Biochemist: A tryptophan sits in a loop, next to a glutamate, at this site on sulfur reduction protein DsrE. What does a nanobody need to fit there? These are the sequences, numbered sequentially along each chain rather than by an antibody scheme.

Target: MSDLKLVLHVSEADRWHAALGNLVNLTALDDVPDVRVVANGSAVYVLQGEHDQLSHMAKAAAKGVVFQVCQNSLKAHDIPEKALPEWAATVPNGVLALAEAQQGGFAYIKP

Starting nanobody: EVQLVESGGGLVQTGDSLRLSCAASGSTFDYWLEAWFRQAPGKQRELVARVEGDDAPSYADFAKVRFTISRDTAKQTVYLQMSSLRPEDTAVYYCAVWNPTGRYWGQGTQVTVSS

Backbone model:
């Protein structure tokens, strides 16, 4: 299994197209790295409802990508946690989740 | 270093049940995400089931009715109960756990379902 660890930081809703392109390429590898996605800011708005980008996120999650959604950002956008898909996790503070991942050796990528 | 050991696989007939186990060692059982994946010959590894903390588990569509993930934190063990097995369930099954510092895979256990 790959030793690479990547944390993708998506903070703006309009950056999901780039982040998803990265995820498609990363999850197509024979040995998929440990990939986490931390969503905060306006990016959290995209993680609700039903739409093509959310379907692509679900495919990445099914391949082992971990999605971490900032609770503070959800509150700021009046999004209840139950509106998130089942495969998405919440973290209290997205910035702290990013810091903890980097302390654990994750490479920080901002798509 | 966290080590995971899967067990419970084997050769079974269509319609049978199996219970897979994944025992964790090397650290306390303090993972925030546990999952089972499977990989059939020539295919990519795919999610079967996952559970995060005390939340309700989630399942891939093919597993939703027939498989159940559970855990016993006292024994540091994650289970996958599989019922109504079909030939298309034939695969190596892997457990995986995540904590803040990484993702950890077991070595896999073979499940073979004959018609």
């Amino acid at each position: 299994m790959s030793d690479l660890k990547l944390v993708l930081h998506v903070s703006e809703a309009d950056r999901w197209h780039a982040a998803l392109g990265n995820l498609v390429n990363l999850t197509a590898l024979d040995d998929v790295p440990d990939v986490r996605v931390v969503a905060n800011g306006s990016a959290v708005y995209v993680l609700q409802g039903e739409h093509d980008q959310l379907s692509h996120m679900a495919k990445a999650a099914a391949k082992g990508v971990v999605f971490q959604v900032c609770q503070n950002s959800l509150k700021a956008h009046d999004i209840p946690e139950k509106a998130l898909p089942e495969w998405a996790a919440t973290v209290p503070n997205g910035v702290l989740a990013l810091a903890e991942a980097q302390q654990g050796g994750f490479a920080y990528i901002k798509p | 270093e966290v080590q995971l050991v899967e067990s419970g696989g084997g050769l079974v007939q269509t319609g049978d049940s199996l219970r897979l186990s994944c025992a964790a060692s090397g650290s306390t059982f303090d993972y925030w995400l546990e999952a089972w994946f499977r990989q059939a010959p020539g295919k990519q590894r795919e999610l079967v089931a996952r559970v995060e903390g005390d939340d309700a588990p989630s399942y891939a569509d093919f597993a939703k009715v027939r498989f159940t993930i559970s855990r016993d934190t006292a024994k540091q063990t994650v289970y996958l109960q599989m019922s109504s097995l079909r030939p298309e369930d034939t695969a190596v099954y892997y457990c995986a756990v995540w904590n803040p510092t990484g993702r950890y895979w077991g070595q896999g256990t073979q499940v073979t379902v004959s018609s």

Structural biologist: The structures and outcomes are all model predictions, so experiments might show different effects on binding. That tryptophan is the target's Trp87, which the binder approaches with CDR2. CDR3 lies along the target's Val32, Pro33, Asp34 and Arg36, while binder framework residues meet its Ala62, Lys63 and Gly64.

Biochemist: What does Ser58→Asn do in the binder's CDR2?

Structural biologist: It is predicted to be tolerated, ranking about level with the start. Serine rests against the target's Glu86. Asparagine keeps that contact and donates a hydrogen bond to it, but a bond that water could also supply may be worth little. Serine stays.

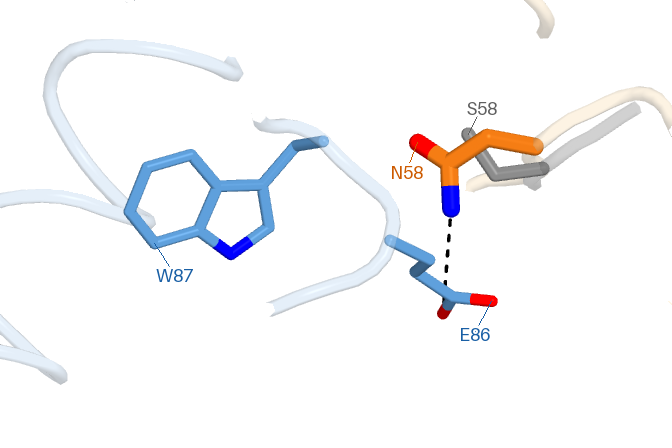
Ser58→Asn near Glu86 and Trp87, with the old side chain gray, the new one orange and target residues blue. Each close-up shows one of several predicted models, with close polar atoms joined by dashes; some don't hold up in repeat predictions, and the text doesn't count them.

Biochemist: What about Ala56→Lys/Thr101→Ser, in CDR2 and CDR3?

Structural biologist: This design ranks better, and both mutations carry forward. Neither alanine nor lysine at 56 holds a steady target contact here. Position 101 hydrogen-bonds through its backbone to the target's Lys5, with or without threonine's methyl group. Elsewhere, binder Gly102 loses its bond to target Arg36, and binder Trp105 leaves target Met1. The contacts don't explain the gain, and neither mutation can be credited alone.

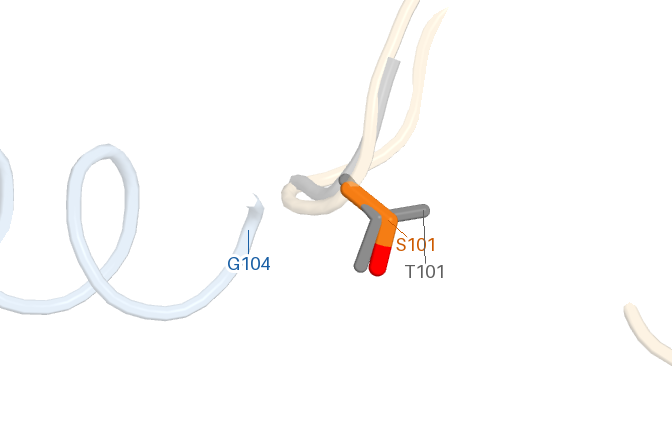
Thr101→Ser beside the target's Gly104.

Biochemist: And Arg50→Lys/Ser101→Asn, in the same loops?

Structural biologist: The pair is predicted to be damaging relative to the best design so far, and is dropped. In that design, Arg50 hydrogen-bonds to the backbone of the target's Ala61. Lysine instead bonds to the backbone of target Trp87 and lies against that residue. Asn101 keeps the backbone bond to target Lys5, and binder Arg45 and Trp105 pick up target Met1. Lysine preserves the charge but lacks arginine's flat, branched tip, which might matter, though the asparagine could equally be responsible.

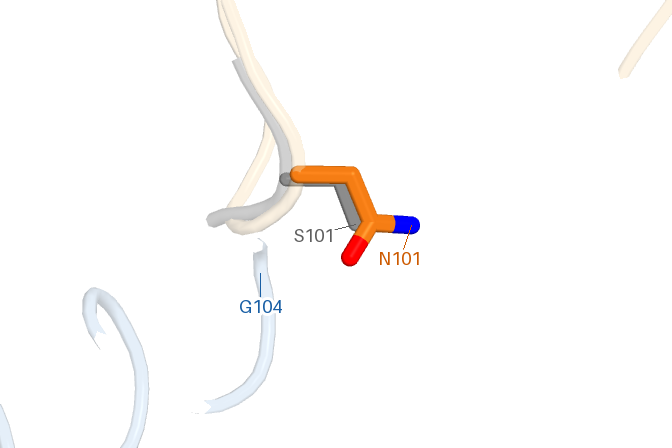
Ser101→Asn beside the target's Gly104.

Biochemist: How does Ser58→Ala fare?

Structural biologist: The ranking hardly moves, so it isn't kept. Alanine sits against the target's Glu86 as serine does, although binder Arg50 loses its bond to target Ala61. The serine hydroxyl seems dispensable.

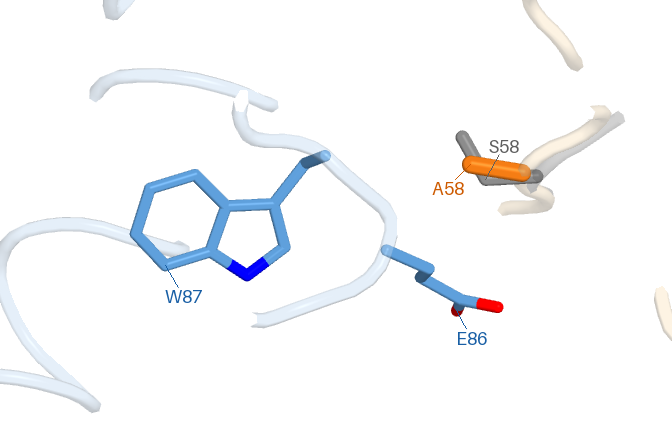
Ser58→Ala with the target's Glu86 and Trp87.

Biochemist: What happens with Trp32→Phe in CDR1?

Structural biologist: That is predicted to be advantageous, and it gives the new best design so far. Tryptophan touches the target's Arg36 and Val66, both on strands. Phenylalanine keeps only Arg36, while binder Gly102 regains its backbone bond to that arginine. An aromatic face suits arginine's flat, charged group, and I infer that the smaller ring preserves this pairing while leaving CDR3 room to settle.

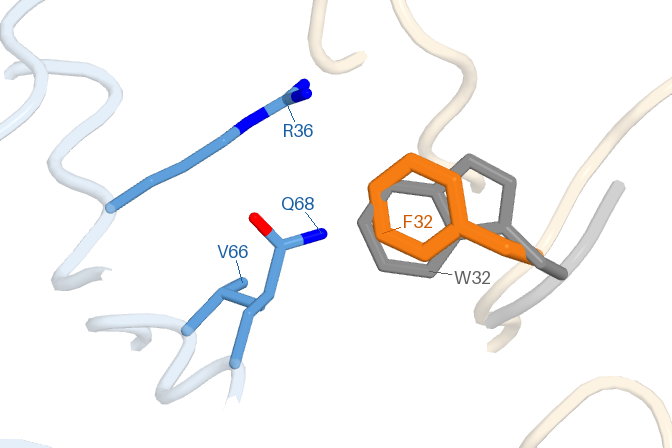
Trp32→Phe among the target's Arg36, Val66 and Gln68.

Biochemist: And Asn99→Asp in CDR3?

Structural biologist: It is predicted to be tolerated, without a gain, so asparagine remains. Both residues hydrogen-bond to the target's Arg36 through their own backbone. An acid might be expected to pair with arginine, but no salt bridge appears.

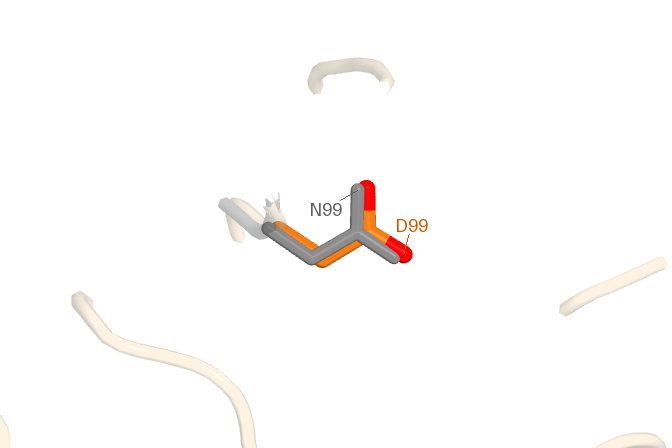
Asn99→Asp, with no target residue close enough to be drawn.

Biochemist: What does Ser58→Ala do now that the binder has Phe32?

Structural biologist: Again the design ranks about the same, and serine is retained. Either small side chain nestles against the target's Glu86, so the CDR1 mutation seems not to alter what this position needs.

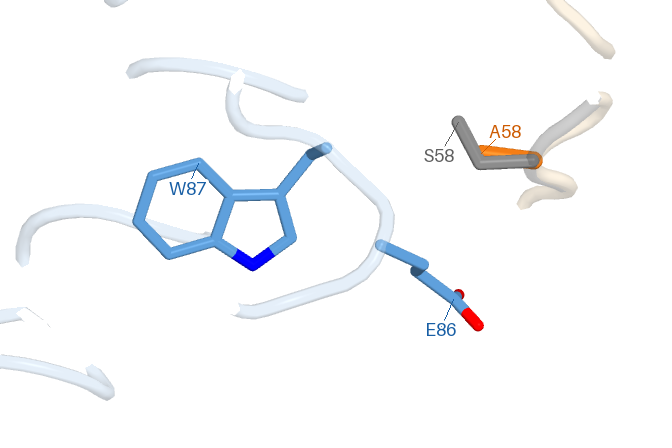
Ser58→Ala next to the target's Glu86 and Trp87.

Biochemist: What about its CDR2 neighbor, with Pro57→Thr?

Structural biologist: This one ranks better and is carried forward. Proline only grazes the target's Glu86, and so does threonine, so direct contacts offer no explanation. Removing proline's ring frees the backbone and restores an amide hydrogen, which may let the loop adopt a more suitable shape.

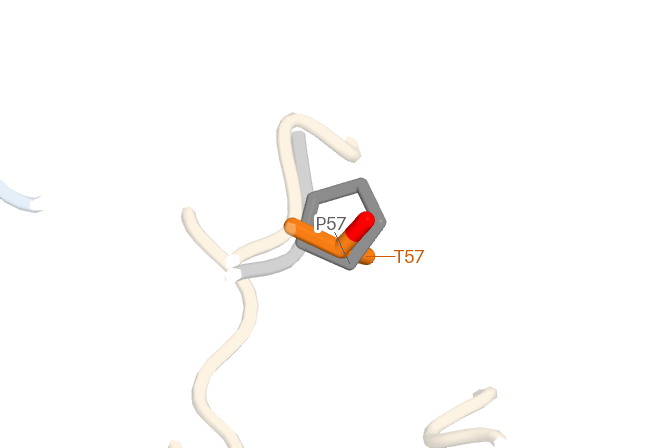
Pro57→Thr, with no target residue near enough to show.

Biochemist: How does Phe32→Gly/Arg103→Tyr come out, in CDR1 and CDR3?

Structural biologist: It ranks far worse than the best design so far and is discarded. Before the mutations, Phe32 lies against the target's Arg36. Binder Arg103 hydrogen-bonds to the backbones of target Val32 and Pro33, and meets target Asp34 through both packing and its own backbone. Afterward, the model cannot place the binder reliably, so there are no new contacts to read. Glycine removes the ring, and tyrosine lacks arginine's charge and spread of hydrogen-bond donors. Either loss, or both, could be the cause.

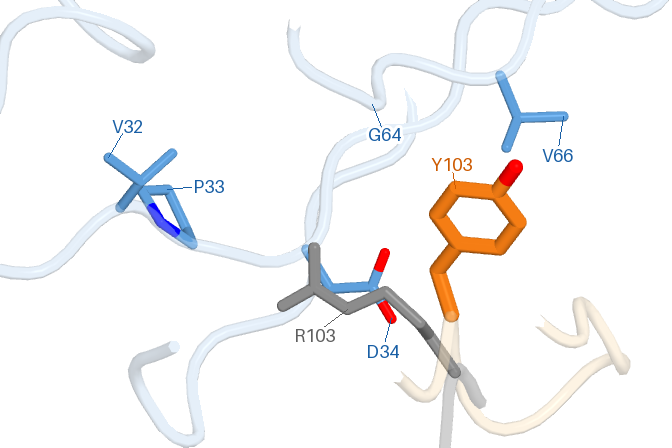
Arg103→Tyr with the target's Val32, Pro33, Asp34, Gly64 and Val66.

Biochemist: And Asn99→Asp with Thr57 in place?

Structural biologist: No real change is predicted, and it isn't adopted. The backbone bond to the target's Arg36 persists. Binder Trp105 also touches target Met1 again, with no evident benefit.

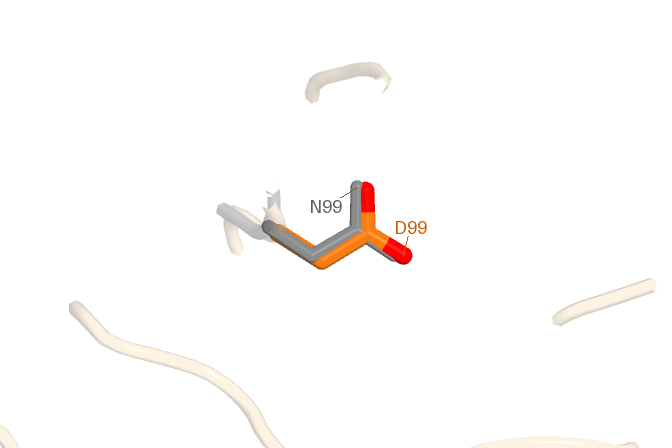
Asn99→Asp, with no target residue within drawing range.

Biochemist: What does Leu33→Ile do in CDR1?

Structural biologist: It is predicted to be damaging, so leucine stays. Both side chains press against the target's Val66, and the contacts alone don't distinguish them. They are equally large and both hydrophobic, but isoleucine branches closer to the backbone. That may spoil the fit against the valine or within the binder itself.

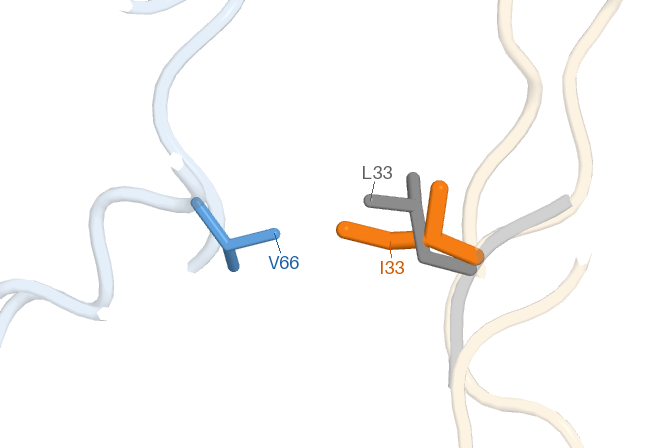
Leu33→Ile against the target's Val66.

Biochemist: What about Gly53→Ser/Ser58→Ala, both in CDR2?

Structural biologist: Together they are predicted to be advantageous, and this becomes the best design so far. Position 53 has no lasting target contact as glycine or serine. Ala58 keeps the target's Glu86 and now also touches its Trp87, a reasonable partner for a methyl group. Alanine alone makes no difference in the earlier designs, so Ser53 may help by restricting the loop. But Ser53 is never tried alone, and Thr57 is now present too, so the credit remains uncertain.

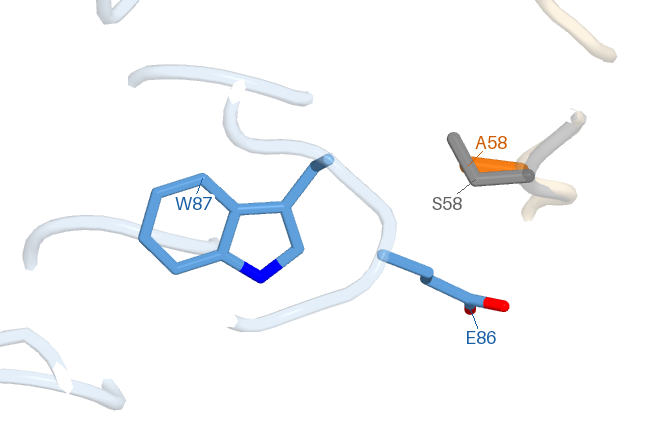
Ser58→Ala alongside the target's Glu86 and Trp87.

Biochemist: How does Tyr31→Leu/Asn99→Asp fare, in CDR1 and CDR3?

Structural biologist: It ranks about level with the best design so far, which stands. Neither tyrosine nor leucine at 31 engages the target steadily. Asp99 keeps the backbone bond to target Arg36, and binder Pro100 gains one to the same residue without lifting the ranking.

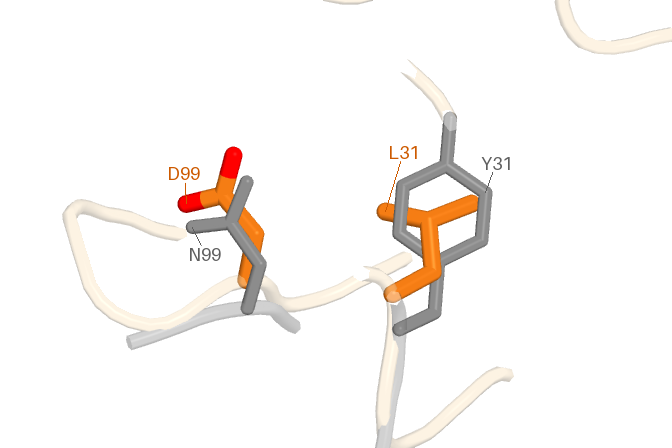
Tyr31→Leu/Asn99→Asp, with no target residue close enough to appear.

Biochemist: And Asp55→Gly in CDR2?

Structural biologist: The mutation is predicted to be tolerated, but brings no improvement and is left out. Position 55 makes no consistent target contact before or after, which may be why its charge and side chain can go.

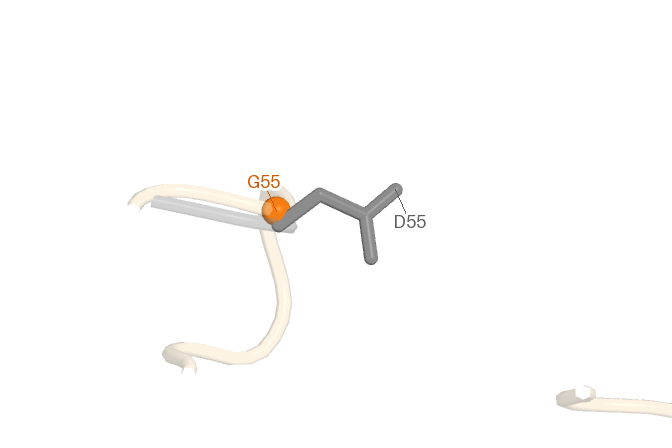
Asp55→Gly, with no target residue near enough to draw.

Biochemist: What happens with Phe29→Ser in CDR1?

Structural biologist: The ranking is essentially unchanged, and phenylalanine stays. Neither residue has a stable contact with the target. Removing a large hydrophobic side chain could still affect the nanobody's own stability, which this result doesn't settle.

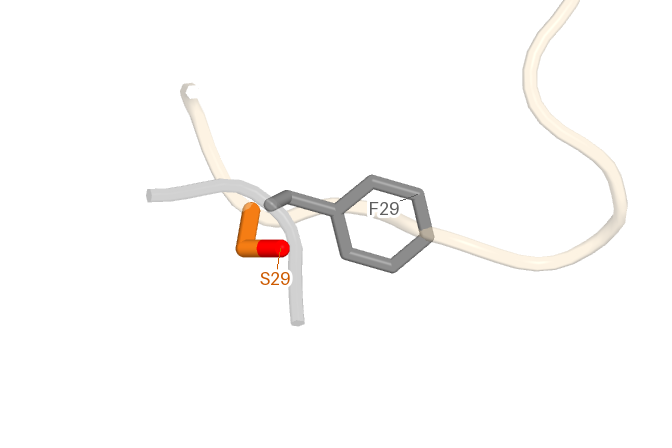
Phe29→Ser, with no target residue in drawing range.

Biochemist: What about Tyr59→Thr/Arg103→Phe, at the end of CDR2 and in CDR3?

Structural biologist: That is predicted to be severely damaging, and neither mutation is kept. Tyr59 only brushes the target's Glu86, whereas Arg103 holds target Val32, Pro33 and Asp34. The mutated binder has no dependable modelled position. Phenylalanine's side chain cannot donate hydrogen bonds to backbone carbonyls as arginine's does. Both designs that replace Arg103 with an aromatic residue lose a reliable fit, making that loss the likely cause, although each carries another mutation.

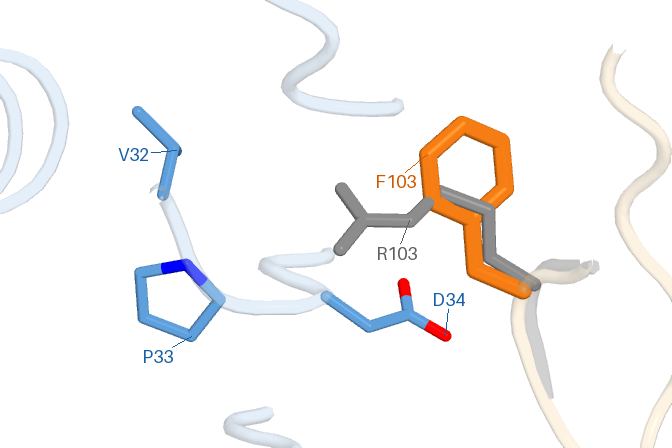
Arg103→Phe, laid onto the earlier design's pose, with the target's Val32, Pro33 and Asp34.

Biochemist: And Phe29→Ser/Asn99→Asp together?

Structural biologist: Like each mutation alone, the combination is predicted to be tolerated, and it isn't taken up. Position 29 still has no steady partner on the target. Asp99 retains its backbone bond to target Arg36, and binder Pro100 again adds one to no apparent advantage.

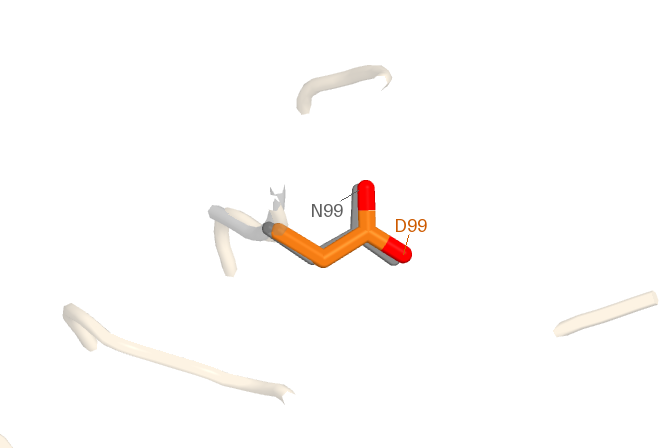
Asn99→Asp, with no target residue close enough to show.

Biochemist: Which design is best overall?

Structural biologist: The one carrying Trp32→Phe/Gly53→Ser/Ala56→Lys/Pro57→Thr/Ser58→Ala/Thr101→Ser. It ranks far better than the start, and its interface is predicted with confidence.

Final nanobody: EVQLVESGGGLVQTGDSLRLSCAASGSTFDYFLEAWFRQAPGKQRELVARVESDDKTAYADFAKVRFTISRDTAKQTVYLQMSSLRPEDTAVYYCAVWNPSGRYWGQGTQVTVSS

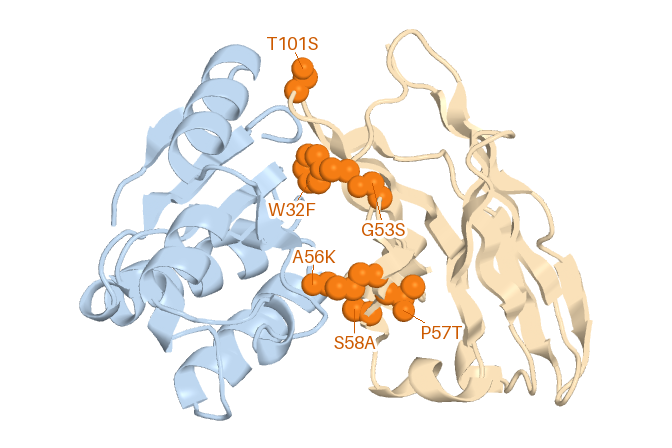
The whole final complex, with the target pale blue, the binder pale orange and side chains that differ from the start as orange spheres.

Biochemist: So what does this target want from a binder?

Structural biologist: The predictions favor a CDR3 that bonds through its backbone: positions 99 and 102 to the target's Arg36, 101 to its Lys5, and 103 to its Asp34. Arginine's side chain at 103 also suits the backbone of target Val32 and Pro33. Nearby, they favor phenylalanine over tryptophan at 32, against target Arg36, and leucine at 33, which joins binder Trp98 on target Val66.

Around the target's Trp87, the favored CDR2 has Arg50 bonding to that residue's backbone, Ser53, threonine instead of proline at 57, and a small residue at 58. In the final model, binder Lys56 also lies against target Glu86 and bonds to the backbone of target Ala88, while framework Lys64 forms a salt bridge with Glu86. Positive charge plausibly suits that patch, though neither lysine is tested alone. Binder Phe37, Gln44 and Leu47, never varied, hold the target's Gly64, Lys63 and Ala62, respectively.

The predictions offer little reward for the mutations tried at binder positions 29, 31, 55 and 99. They argue against isoleucine at 33 and, less cleanly because these come in pairs, against Arg50→Lys/Ser101→Asn, glycine at 32 and especially an aromatic replacement for Arg103.